A minibinder against the arginine repressor of the Enterobacter cloacae complex

The binder covers a surface of this arginine repressor formed by an exposed β-strand, its neighbouring loops and a helix bearing charged side chains. All structures and outcomes described here come from computation, not measurement.

The target sequence is: MNPQLRPAPDAARTVSEMVVSVEHNSEFILIHTVAGYGRAVARILDYHQLPEILGVVAGSSIVWVAPRVVKRTALVHKQINYFTQNALIFTKNRLH

The starting binder, of 63 residues, is: MSRFPFPRKIELPESPEEIDAEWLADFRAFVEAVEADGDMKEGAAMLREMLEEYEAIYRRMQQ

Backbone model:
Amino acid sequence: MNPQLRPAPDAARTVSEMVVSVEHNSEFILIHTVAGYGRAVARILDYHQLPEILGVVAGSSIVWVAPRVVKRTALVHKQINYFTQNALIFTKNRLH
Amino acid sequence: MSRFPFPRKIELPESPEEIDAEWLADFRAFVEAVEADGDMKEGAAMLREMLEEYEAIYRRMQQ
């Protein structure tokens, strides 16, 4: 781990910094997040309109993701992993 | 207006007062859509249990 990559208090952070794990069971995907960031991750996913996602359920530390086609769950898992590595989030600006 | 007969994003309440009839109706519609698919069994069961828990909380708040 590079200790120089810590997040700044008022700057954009990658979604990956808020994501603990992305798992699937060939039926749906579970994203485990840092506590309090589940809704933010889900909103970012929804905003980017990933076409293989049917819908999501967001809690405080978990995002449950329904694929549009269950047989494509592994594809959606791969798309989410790519998305979380590249998307930004503004953690201190809640959009007042 | 939604392009689907149900909401695509459900945000779970952070407190009991966020649970209202409109939110429950949206969540129920989402759960029923997943159940109607037929291919998602474990996920649908999890969602049904969650829905029933929130409905129970709401019902208690009505007393």

A short binder strand pairs with target V56 to A58, while the binder's helices and their connecting loop reach target E27, W64 and V70. Each candidate mutates the running best, initially this starting binder, and is compared with it.

The first candidate combines E11Q, L12D and M40Y. Binder E11 forms a salt bridge with target R43, L12 lies against target V57 to G59, and M40 contacts target E27, W64, A66, P67 and V70. Introduced into the binder, these mutations give a predicted affinity that is severely compromised. No reliable pose emerges, perhaps because a salt bridge is lost and a charge replaces a nonpolar contact.

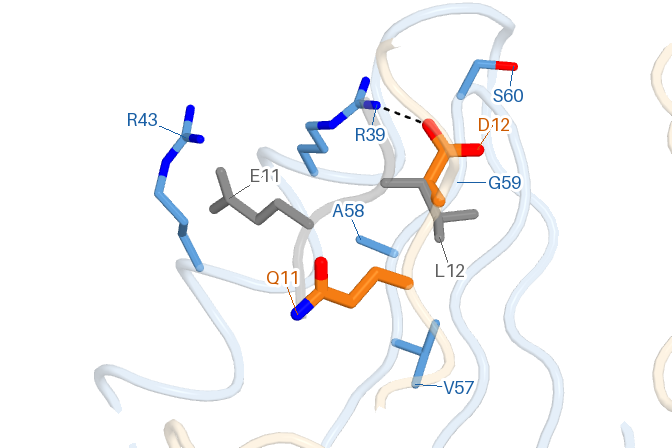
L12D and E11Q near target R39, R43 and V57 to G59, with old side chains gray, new ones orange and target residues blue. Throughout, dashed lines are the polar contacts of just the one model drawn; only those that persist from model to model count as bonds in the text.

Next come K9F and E14R. Binder K9 touches target D46 and V56 close to the like-charged R43, and E14 forms a salt bridge with target R39. In this variant, the binder's modelled hold on the target is stronger, and it becomes the running best. F9 rests against target A42, R43, D46 and V56, while R14 sits near target R39 and R43. Since R14 introduces repulsion, the ring's broader contact is the likelier, though unisolated, cause.

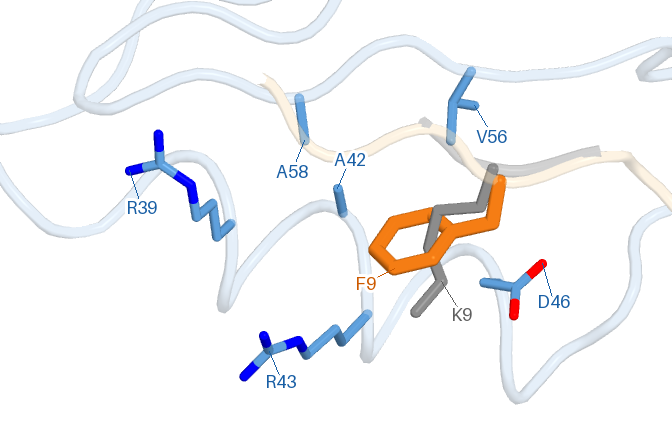
K9F beside target A42, R43, D46 and V56.

F6Y and F9Y add hydroxyls to binder F6, now touching target Q49, and to the newly placed F9. There is reason to expect that they make binding neither appreciably stronger nor weaker, so the running best stands. Both tyrosines keep the same partners, suggesting that the rings matter and the hydroxyls are tolerated.

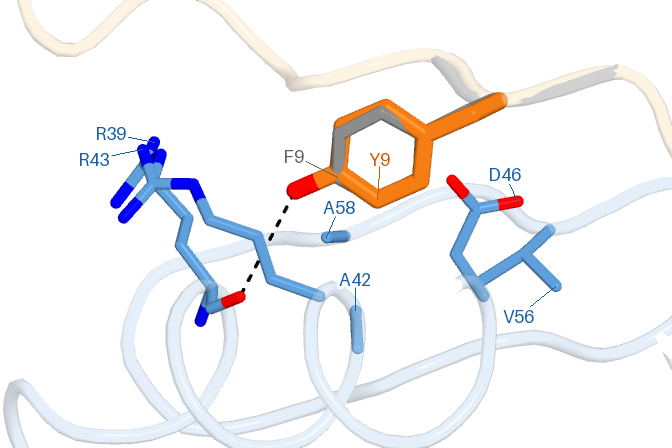
F9Y beside target A42, R43, D46 and V56.

Another candidate joins P7S, F30Y and L47E. Binder P7 contacts target Q49 and I53, F30 covers target L54, G55 and V57, and L47 meets target W64. When it comes to this trio, predicted binding gets much worse. The binder cannot be placed with confidence, plausibly because polar groups enter largely nonpolar contacts.

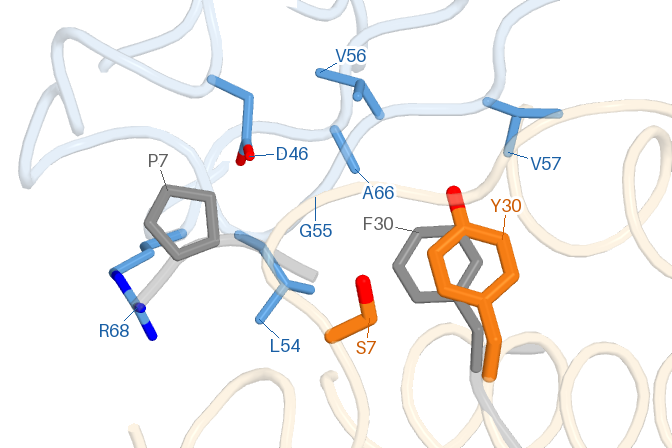
F30Y and P7S, laid onto the earlier design's pose, near target L54 to V57.

I10A and F30H alter two binder residues that both touch target V57, with I10 also hydrogen bonding through its backbone to target V56 and A58. The mutant's computed target binding is greatly diminished. Its pose is uncertain, and a small alanine with a polar histidine probably covers the target strand poorly.

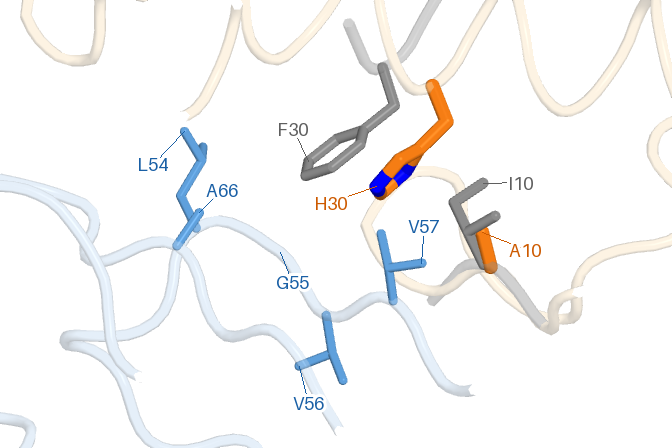
F30H and I10A near target L54 to V57.

E42N and L47V follow. Binder E42 makes a backbone hydrogen bond to target E27 despite their like charges, and L47 rests on target W64. Introduced together, they give a predicted affinity that is roughly conserved, and neither is retained. N42 keeps the backbone bond and adds another hydrogen bond to target E27, without evident net benefit, while V47 still reaches target W64.

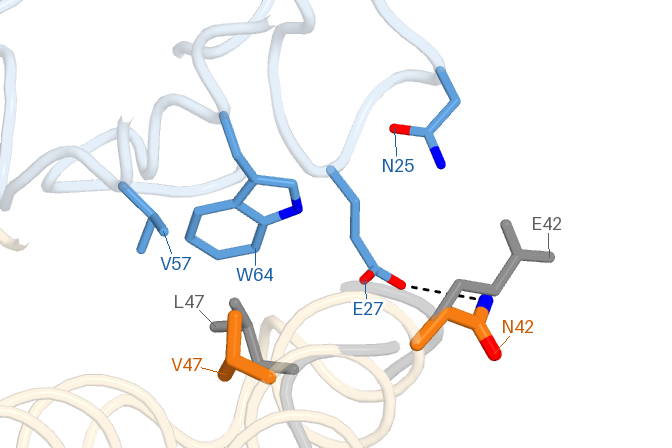
E42N and L47V near target E27 and W64.

F6V and V34E change binder F6, against target Q49, and V34, which grazes target L54. In this variant, the modelled hold is far weaker. V6 only brushes target Q49 and R68, and E34 brushes target L54 and A66. Losing the ring or placing a charge beside nonpolar residues could each be responsible.

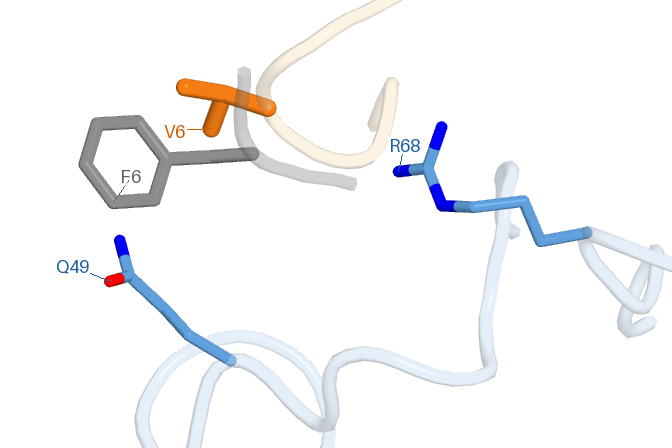
F6V near target Q49 and R68.

I10N, L12D and P13M affect binder I10 and L12, which pair with the target strand and touch its V57, and P13, which skims target R39. There is reason to expect that they make binding much weaker. No dependable pose is found, as in the earlier L12D candidate, consistent with this stretch needing nonpolar side chains.

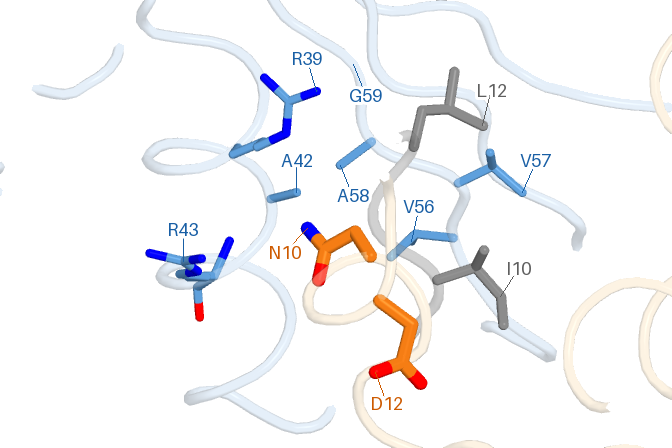
L12D and I10N, laid onto the earlier design's pose, near target R39 and V56 to G59.

P7D, E11I and L12M replace binder P7, against target Q49 and I53, E11, paired with target R43, and L12, over target V57 to G59. Here predicted binding gets far worse. M12 preserves the leucine's contacts, but D7 makes no lasting contact and I11 touches target R39 without the salt bridge, making those two the likelier causes.

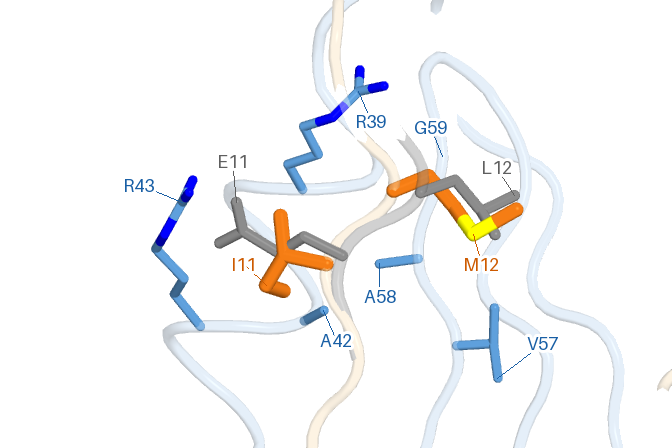
L12M and E11I near target R39, R43 and V57 to G59.

D20T and E42I remove two binder acids, D20 having no stable target contact and E42 lying beside target E27. The mutant's computed binding is enhanced, and it becomes the running best. T20 remains out of contact, while I42 keeps the backbone bond and rests against target E27. Elsewhere, binder F6 meets target L54, and R8 hydrogen bonds to the backbone of target I53 and L54. Relief of repulsion may help, but the E42N candidate also removed that charge without gain, so the nonpolar side chain or D20T may contribute.

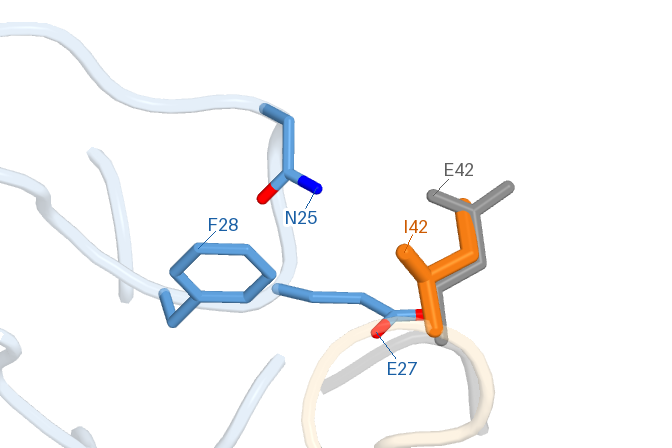
E42I near target N25, E27 and F28.

F9G and D39T act on binder F9, spanning target A42, R43, D46 and V56, and D39, touching target V70. Introduced into the binder, they give a predicted affinity that is badly compromised. T39 keeps its contact, whereas G9 merely grazes target V56. The missing ring, along with glycine's flexibility in a strand, probably explains the loss.

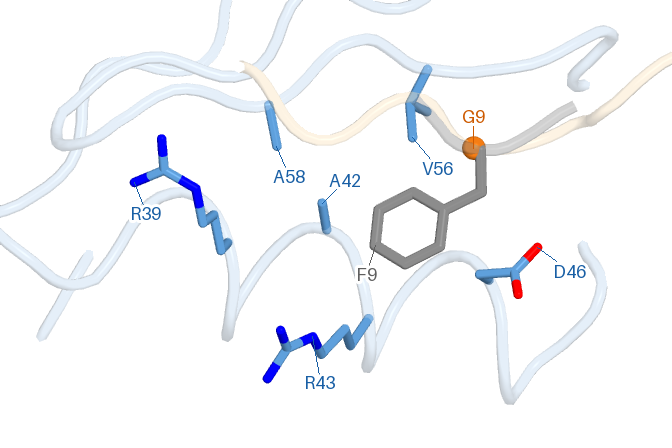
F9G beside target A42, R43, D46 and V56.

A further candidate carries F4K, M40Y and A45R. Binder F4 and A45 have no persistent target contact, while M40 touches target E27, W64, A66, P67 and V70. In this variant, the modelled hold is stronger, and it takes over as the running best. Y40 gives up target W64 but hydrogen bonds to the backbone of target P67, and binder F30 gains target V56. K4 and R45 make no steady contact, so the new bond is a plausible but unproven cause. M40Y also appeared in the first candidate, whose decline now seems more attributable to E11Q or L12D.

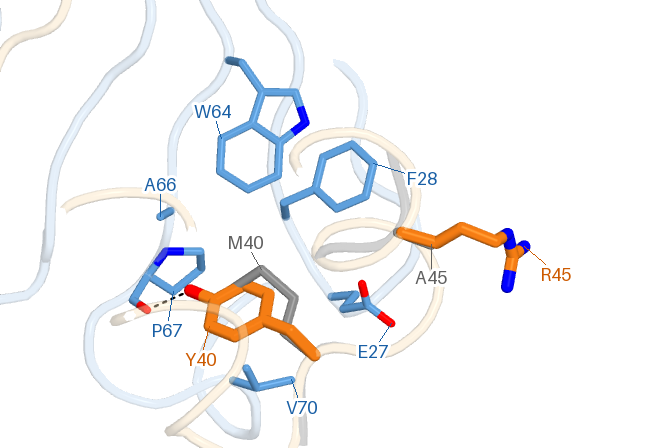
M40Y and A45R, with target E27, W64, A66, P67 and V70.

R14Q and F30K alter binder R14, beside target R39, and F30, covering target G55 to V57 and W64. There is reason to expect that they make binding far weaker. Q14 touches target R39 and S60 without repulsion, but K30 loses the ring's contacts. As in the F30Y and F30H candidates, a more polar residue seems ill suited to this nonpolar patch.

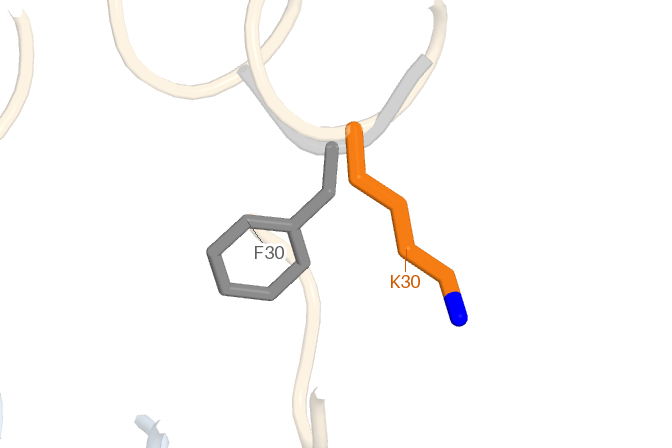
F30K, with the old binder laid onto the new pose and no target residue near enough to be drawn.

R8K and I10F come next. Binder R8 now forms a salt bridge with target D46 and hydrogen bonds to the backbone of target I53 and V56, while I10 touches target V57. With this pair, predicted binding gets much worse. K8 makes only backbone bonds, to target L54 and V56. F10 keeps its partners, but binder F30 loses target V56 and V57. Lysine may be unable to reproduce arginine's bonding, and the new ring may crowd F30.

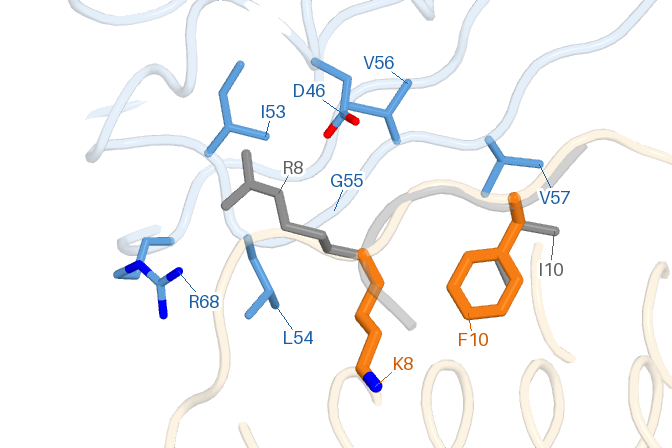
R8K and I10F near target D46 and I53 to V57.

F9M and I10M replace binder F9, against the target helix and V56, and I10, against target V57. The mutant's computed binding is diminished. M9 keeps the ring's partners, but M10 retains only its backbone bonds, and binder F30 loses target V56 and W64. Flexible methionines presumably fit less snugly than a ring and a β-branched side chain.

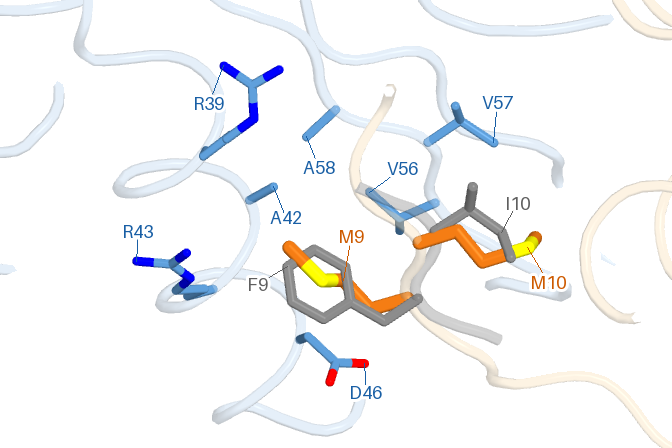
F9M and I10M near target R43, D46, V56 and V57.

F6H and R8I change binder F6, on target L54, and R8, bonded to target D46, I53 and V56. Introduced together, they give a predicted affinity that is compromised. H6 hydrogen bonds to target Q49 instead, and I8 makes only backbone bonds, to target L54 and V56. As with R8K, the lost salt bridge and bond to target I53 may matter.

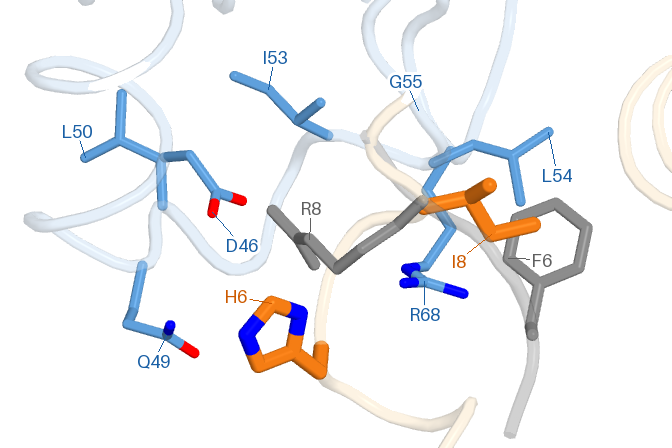
R8I and F6H near target D46, Q49, I53 and L54.

The best design overall carries F4K, K9F, E14R, D20T, M40Y, E42I and A45R. Its interface is modelled with confidence, and it is predicted to bind far better than the starting binder.

Its sequence is: MSRKPFPRFIELPRSPEEITAEWLADFRAFVEAVEADGDYKIGARMLREMLEEYEAIYRRMQQ

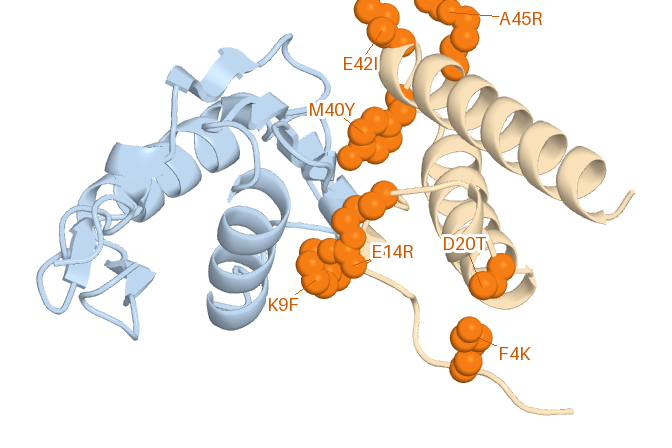
The whole final complex, with the target pale blue, the binder pale orange and side chains that differ from the start as orange spheres.

Although every candidate changes several residues, the predictions favor a consistent interface. Binder positions 8 to 12 pair with the target strand, with arginine at 8 for target D46, phenylalanine or tyrosine at 9 against the target helix, isoleucine at 10, glutamate at 11 for target R43, and leucine at 12. Binder position 30 favors phenylalanine over target G55 to V57, position 6 an aromatic ring, and position 47 a nonpolar side chain against target W64. Tyrosine at binder position 40, bonding to target P67, and isoleucine at 42, beside target E27, accompany predicted gains. The predictions disfavor polar or charged residues at binder positions 10, 12 and 30, glycine at 9, and loss of the salt bridges at 8 and 11.